Target: Abasic site processing protein

Target sequence: MCGRFSLVGDPFELGFKDNFNITPATSIPVKTMNCDGQLMKWSYSPLWKPDMNLINCRSETLHIKPSFKNAQRCIIPFSGWYEWKRNDENKQPYYHYTNAKYFAGIFNENGCCILTREATDKINFIHHRQPVLLNEFDIGEFFMGQDIFDAEINSDVKFYMVSKEVNNPANNYAQITKEVV

Starting binder sequence: VKTDEERAQEVLDLVRSGKISLSLFDPGGDLDEEPVGPAENAALMRMDELFAAMSPATRERLIREIRRLRDEAAQ

Predicted structure:
Amino acid sequence: MCGRFSLVGDPFELGFKDNFNITPATSIPVKTMNCDGQLMKWSYSPLWKPDMNLINCRSETLHIKPSFKNAQRCIIPFSGWYEWKRNDENKQPYYHYTNAKYFAGIFNENGCCILTREATDKINFIHHRQPVLLNEFDIGEFFMGQDIFDAEINSDVKFYMVSKEVNNPANNYAQITKEVV
Amino acid sequence: VKTDEERAQEVLDLVRSGKISLSLFDPGGDLDEEPVGPAENAALMRMDELFAAMSPATRERLIREIRRLRDEAAQ
Repeated sequence: MCGRFSLVGDPFELGFKDNFNITPATSIPVKTMNCDGQLMKWSYSPLWKPDMNLINCRSETLHIKPSFKNAQRCIIPFSGWYEWKRNDENKQPYYHYTNAKYFAGIFNENGCCILTREATDKINFIHHRQPVLLNEFDIGEFFMGQDIFDAEINSDVKFYMVSKEVNNPANNYAQITKEVV
Repeated sequence: VKTDEERAQEVLDLVRSGKISLSLFDPGGDLDEEPVGPAENAALMRMDELFAAMSPATRERLIREIRRLRDEAAQ
């Protein structure tokens, strides 16, 4: 589950403060076809089931699941994201980073969620899911309804281990994104 | 132009006719949802449109009524 990420900078000039530990149900910057930048709650629900509170949508079944039939598309700027590798009783966080600048997302009036896909071979050993990544040149076609979910940019991911300090959602400082050995 | 009551009744008609399954309103996430075919897709798009046009108070009342119907059908 892609449930933690960072955004350093204010790409849509919304007054967004650097956040190294963005968590579900908080307000995050998004761009839509009709708005060049706004804050949106990171929690999605269909209007007929408002208690659903989803943070991800599997791109593989986007078009066939009732919950997403009338969702609109958005893009979510990020600097990097966290996934935890389970080793028996231990969960080791890894920070992921890439040349891509946006997650693909969906939204409605209740909020947004991140589109996910099967993790590529480079990162699958950490977690079997990853966010759908978009480069700048794919944004227009994505907004127009093209399923750009398997683009090569999704494999352009680097990673390293980070401190378990990120596990505490109150910890919001640059050191939680730094590599540990 | 429809009122909220007319919109809510149209949703109930979709549910009572079986065009929208009561199980859709069970607790749980999207992973428990069945894939939809073309006929169900049209009914879902219509239901979303009707909900979007309703006041929040009407949405809440309608959801409670649908869940009540689901609970009765399970007995």

All structures and outcomes described here were predicted by computation, and none was measured.

## Mutant 1: E34Y+L44I+F51M

Predicted binding of E34Y+L44I+F51M deteriorated sharply versus its parent, the starting binder. In the parent, loop residue E34 only grazed target I64 and P66, while in helix 2, L44 rested on target P66 and F51 on target L47 and W48. The mutant could not be placed reliably. Disturbed hydrophobic packing was a plausible cause, but no individual swap could be blamed.

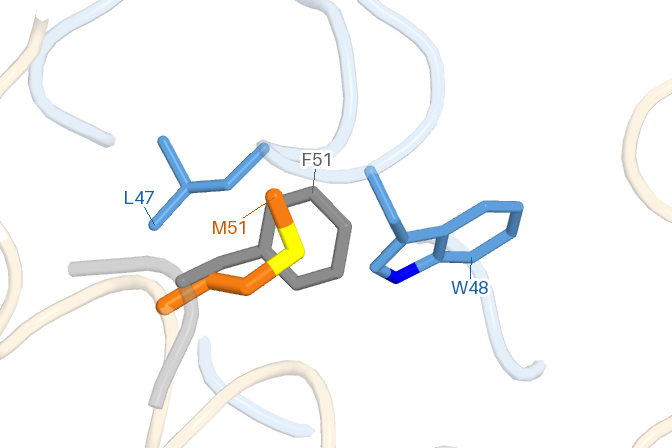
F51M beside target L47 and W48, with the old side chain in gray, the new one in orange and target residues in blue. In every panel, a dashed line is a polar contact in that particular model; the text goes by what most predictions agree on, which may be fewer bonds.

## Mutant 2: L31P+D48A+E49D

The predicted outcome of L31P+D48A+E49D was a gain of affinity. The binder shifted, and loop position 31 left target R58 to pack against M52, L54 and F68, with a backbone hydrogen bond to K65. In helix 2, D48A traded a hydrogen bond to target W48 and contact with N70 for packing on K69. Whereas binder E49 had lacked a stable partner, D49 formed a salt bridge with target K69 and a hydrogen bond to N70. This charge pairing may have helped, although its effect was not isolated. All three swaps were carried forward.

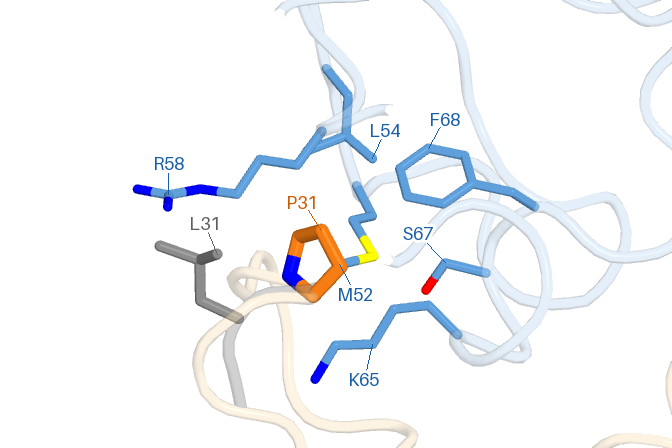
L31P with target M52, L54, R58, K65, S67 and F68.

## Mutant 3: L24Q

With L24Q, modelled affinity stayed about where it was, and the parent was retained. Both leucine and glutamine at this loop position bonded to target K49 through the backbone, which probably made the side chain unimportant. A hydrogen bond from binder E34 to target S67 disappeared without evident cost.

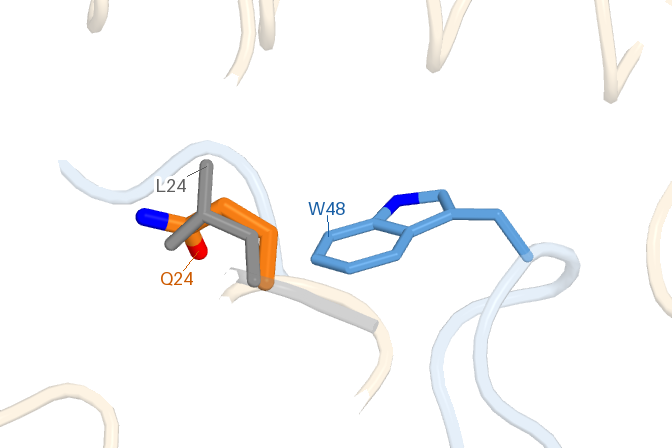
L24Q beside target W48.

## Mutant 4: L24M+A48L+I63F

The L24M+A48L+I63F mutant's engagement with the target was predicted to fade markedly. In the parent, the L24 backbone bonded to target K49, A48 lay against target K69, and I63 in helix 3 touched target W48 and P50. No dependable arrangement emerged for the mutant, so crowding by the larger side chains remained a conjecture. The swaps were discarded.

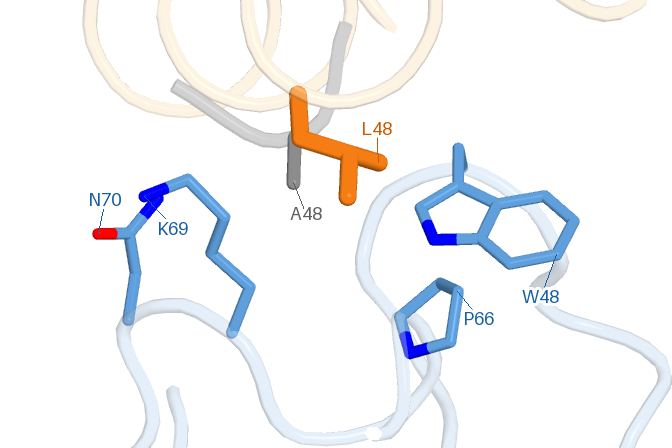
A48L with target W48, P66, K69 and N70.

## Mutant 5: G29V

Modelling G29V suggested better binding. The loop glycine had brushed target K49 and M52, and valine merely brushed K49, so direct contact did not explain the gain. Nearby, binder P31 gained packing on target W48 and K49 while leaving L54, and the backbone bond to target K65 passed from binder P31 to D32. Valine, being less flexible than glycine, may have favored this loop arrangement. The swap joined the parent.

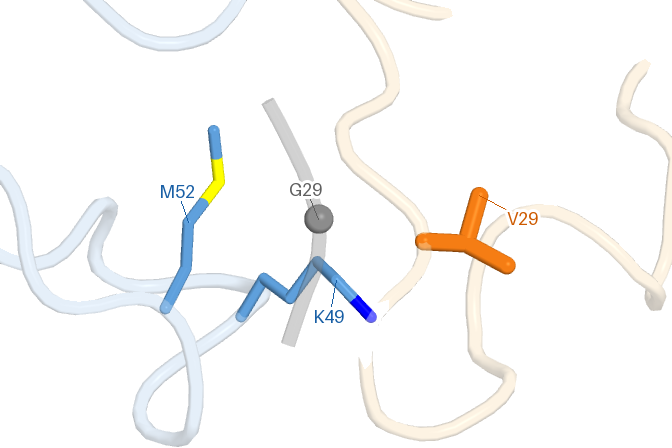
G29V beside target K49 and M52.

## Mutant 6: R64A

Computed binding of R64A held steady versus the parent. Neither arginine nor alanine at this helix 3 position made lasting contact with the target, which likely explained the result. The swap was not kept.

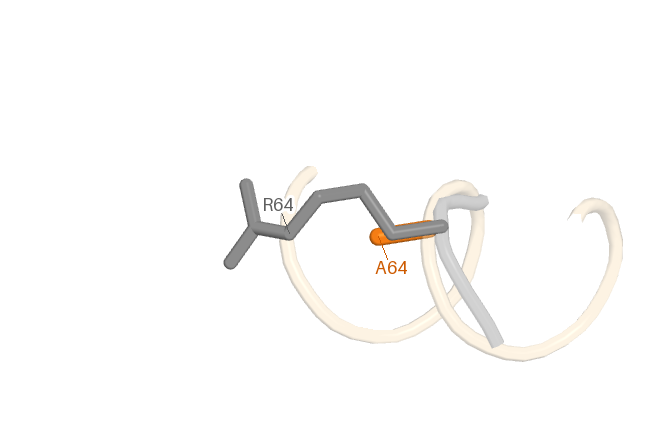
R64A, with no target residue near enough to be drawn.

## Mutant 7: A52F

For A52F, the prediction was essentially no change in affinity. Alanine in helix 2 had touched target N70, and phenylalanine reached target L47 as well. The site apparently had room for a ring but gained little from it, and the parent kept alanine.

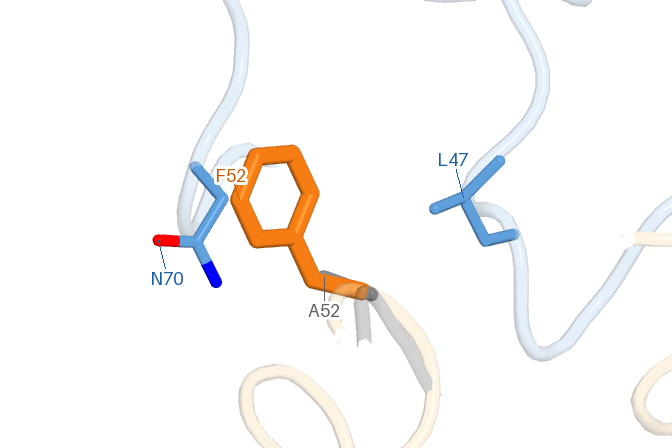
A52F beside target L47 and N70.

## Mutant 8: M45Y+A52Y+R59M

With M45Y+A52Y+R59M, predicted affinity fell steeply. M45 in helix 2 had spanned target I64, K65, P66 and K69; tyrosine lost K65 but hydrogen-bonded to the target H63 backbone. Binder Y52 still touched target N70. In helix 3, M59 stayed against target L47 but could not replace arginine's salt bridge to target E109, and the bridge from binder R67 to target D51 also vanished. Lost charge pairing may have contributed. None of the swaps was kept.

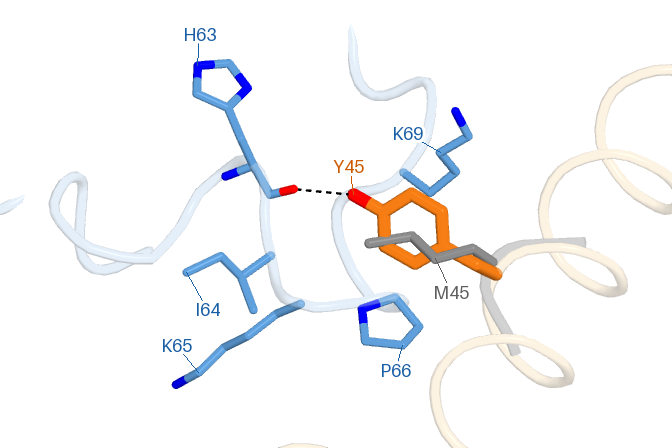
M45Y with target H63, I64, K65, P66 and K69.

## Mutant 9: L24D+D32R+M45E

Target engagement by L24D+D32R+M45E was expected to weaken greatly. Binder D24 lost the backbone bond to target K49, and binder E45 retained target P66 and K69 but released I64 and K65. Loop residue D32 had hydrogen-bonded to target K65 and S67, whereas arginine found no steady partner, perhaps because the lysine repelled it. The parent was retained.

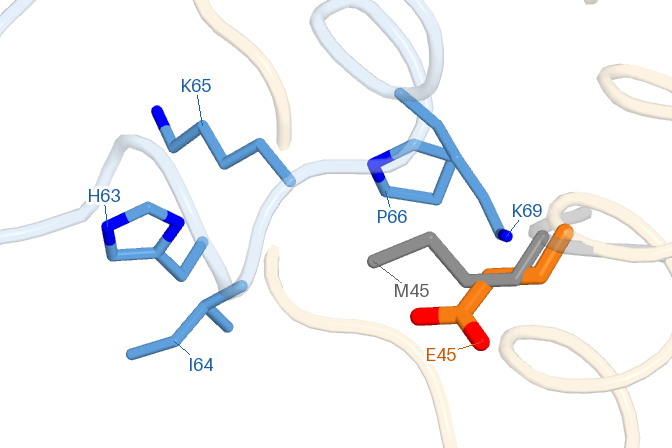
M45E with target H63, I64, K65, P66 and K69.

## Mutant 10: M45L+D49K+F51Y

Calculations on M45L+D49K+F51Y suggested much poorer binding. In the parent, M45 covered target I64 to P66 and K69, D49 paired with target K69 and N70, and F51 lay on target L47 and W48. The mutant's placement was too uncertain to assign contacts. A lysine facing target K69 could have turned attraction into repulsion, although the other swaps may also have mattered. All were dropped.

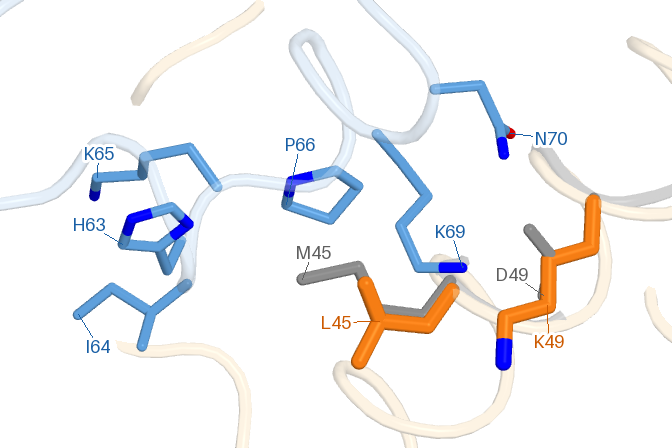
M45L+D49K laid onto the parent's pose, with target H63, I64, K65, P66, K69 and N70.

## Mutant 11: D32L+M47F+A52V

Modelled binding of D32L+M47F+A52V deteriorated greatly, and the parent stood. Binder L32 kept the backbone bond to target K65 and reached L54 and F68, but lost aspartate's hydrogen bond to target S67. In helix 2, F47 touched target W48 as methionine had, and V52 added target L47 to its N70 contact. Elsewhere, binder L44, M45 and R59 lost packing on target W48, K65 and L47, respectively. The new hydrophobic contacts apparently did not offset these losses.

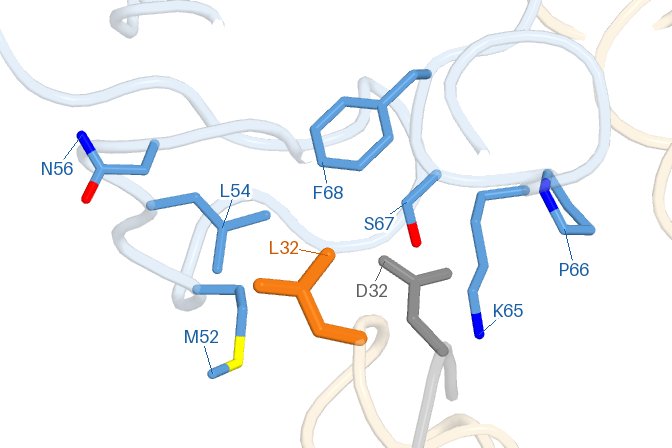
D32L with target M52, L54, N56, K65, P66, S67 and F68.

## Mutant 12: L14M+M45F+A48S

The computed outcome of L14M+M45F+A48S was no appreciable change in affinity. Position 14 in helix 1 had no stable target contact before or after, and binder F45 covered the same residues as methionine. Binder S48 added hydrogen bonds to target W48 and the P66 backbone, while binder N41 lost its hold on target I64 and P66. Gains and losses may have cancelled, and the swaps were not adopted.

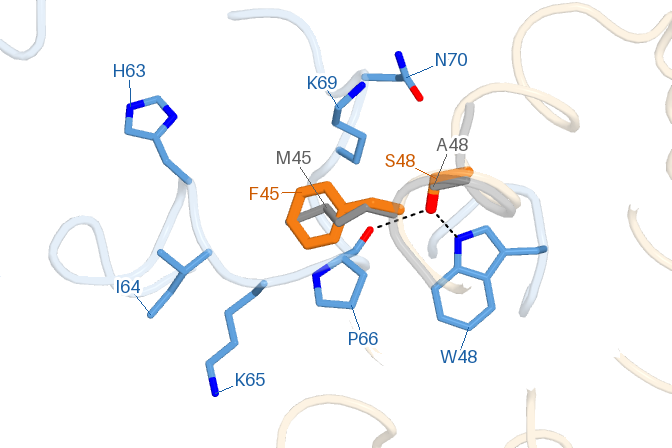
M45F+A48S with target W48, H63, I64, K65, P66, K69 and N70.

## Mutant 13: D49W

With D49W, predicted affinity fell. Tryptophan leaned on target K69 but gave up aspartate's salt bridge to it and the hydrogen bond to target N70. Binder M45 also slipped off target I64 and K65. This single swap suggested that the site favored a carboxylate over aromatic bulk, and D49 stayed.

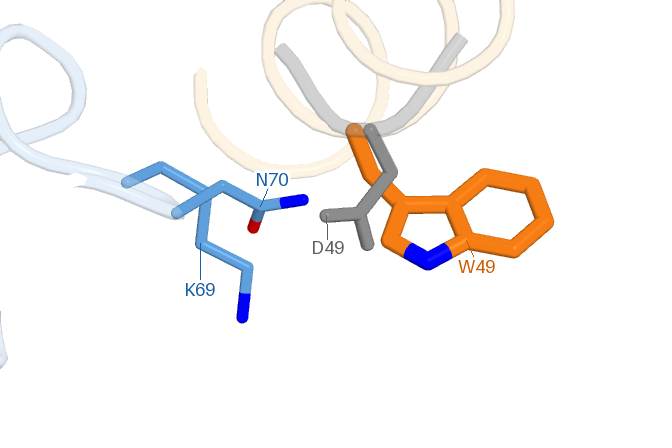
D49W beside target K69 and N70.

## Mutant 14: D30N+N41Q+R64A

Engagement by D30N+N41Q+R64A was predicted to remain steady. In the binder loop, N30 touched target M52 as aspartate had. In helix 2, Q41 preserved the bond to the target I64 backbone and the packing on P66, while binder position 64 still had no partner. The conservative interface swaps seemed to be tolerated, but the parent was unchanged.

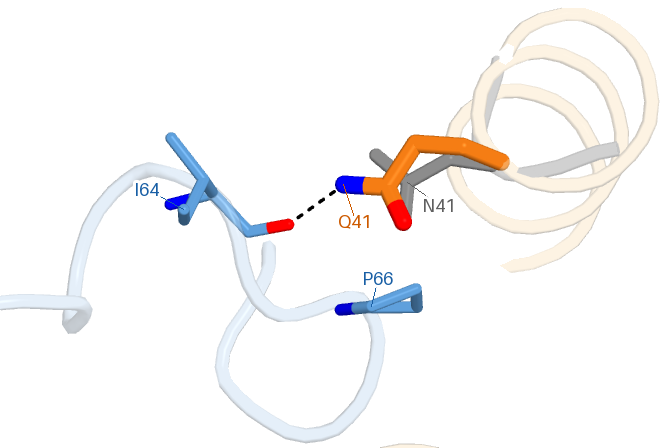
N41Q beside target I64 and P66.

## Mutant 15: F25Y+D30Y+A48T

Modelling F25Y+D30Y+A48T suggested poorer binding. Loop residue F25 had only skimmed target W48 and K49, whereas Y25 packed against W48 and bonded to its backbone. Binder Y30 extended beyond target M52 to N53 and L54, and binder T48 added hydrogen bonds to target W48 and the P66 backbone. However, binder P31, N41 and L44 lost contacts with target K49, I64 and W48, respectively. The contacts did not clearly explain the decline, and the swaps were discarded.

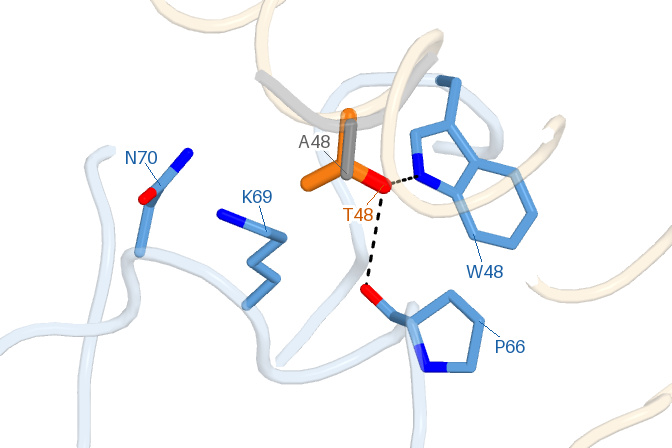
A48T with target W48, P66, K69 and N70.

## Final design and target preferences

The best design, predicted to bind better than the start, carried G29V+L31P+D48A+E49D: VKTDEERAQEVLDLVRSGKISLSLFDPGVDPDEEPVGPAENAALMRMADLFAAMSPATRERLIREIRRLRDEAAQ

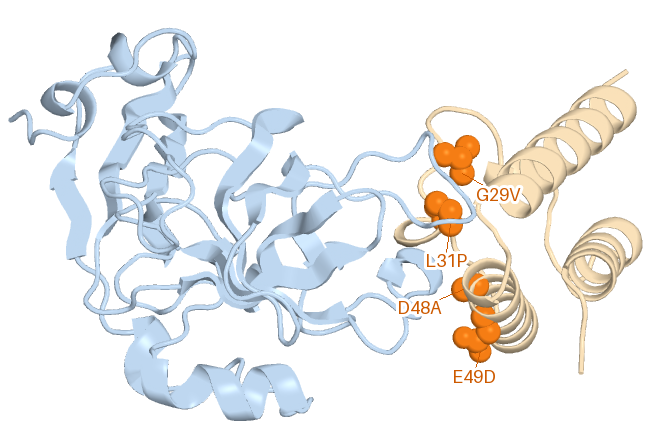
The final complex, with the target in pale blue, the binder in pale orange and side chains that differ from the start as orange spheres.

The predictions favored a hydrophobic face on binder helix 2, with L44, M47 and F51 around target W48, and methionine or phenylalanine at 45 across target I64 to P66 and K69. Charge pairs flanked this face: binder D49 with target K69, binder R59 with target E109, and binder R67 with target D51. Of these, only D49 was tested alone. In the binder loop, the favored arrangement combined V29 and P31 with backbone bonds to target K49 and an aspartate at 32 facing target K65 and S67. Alanine or serine was accommodated at binder position 48, and either amide side chain at 41.

The predictions argued against replacing binder D49 with a bulky aromatic residue. Less certainly, because the swaps came in groups, they disfavored reversing charge at binder 32 or 49, removing it at 32 or 59, enlarging 48 to threonine or leucine, and altering F51. Added contacts did not by themselves improve predicted binding, particularly when existing ones were lost.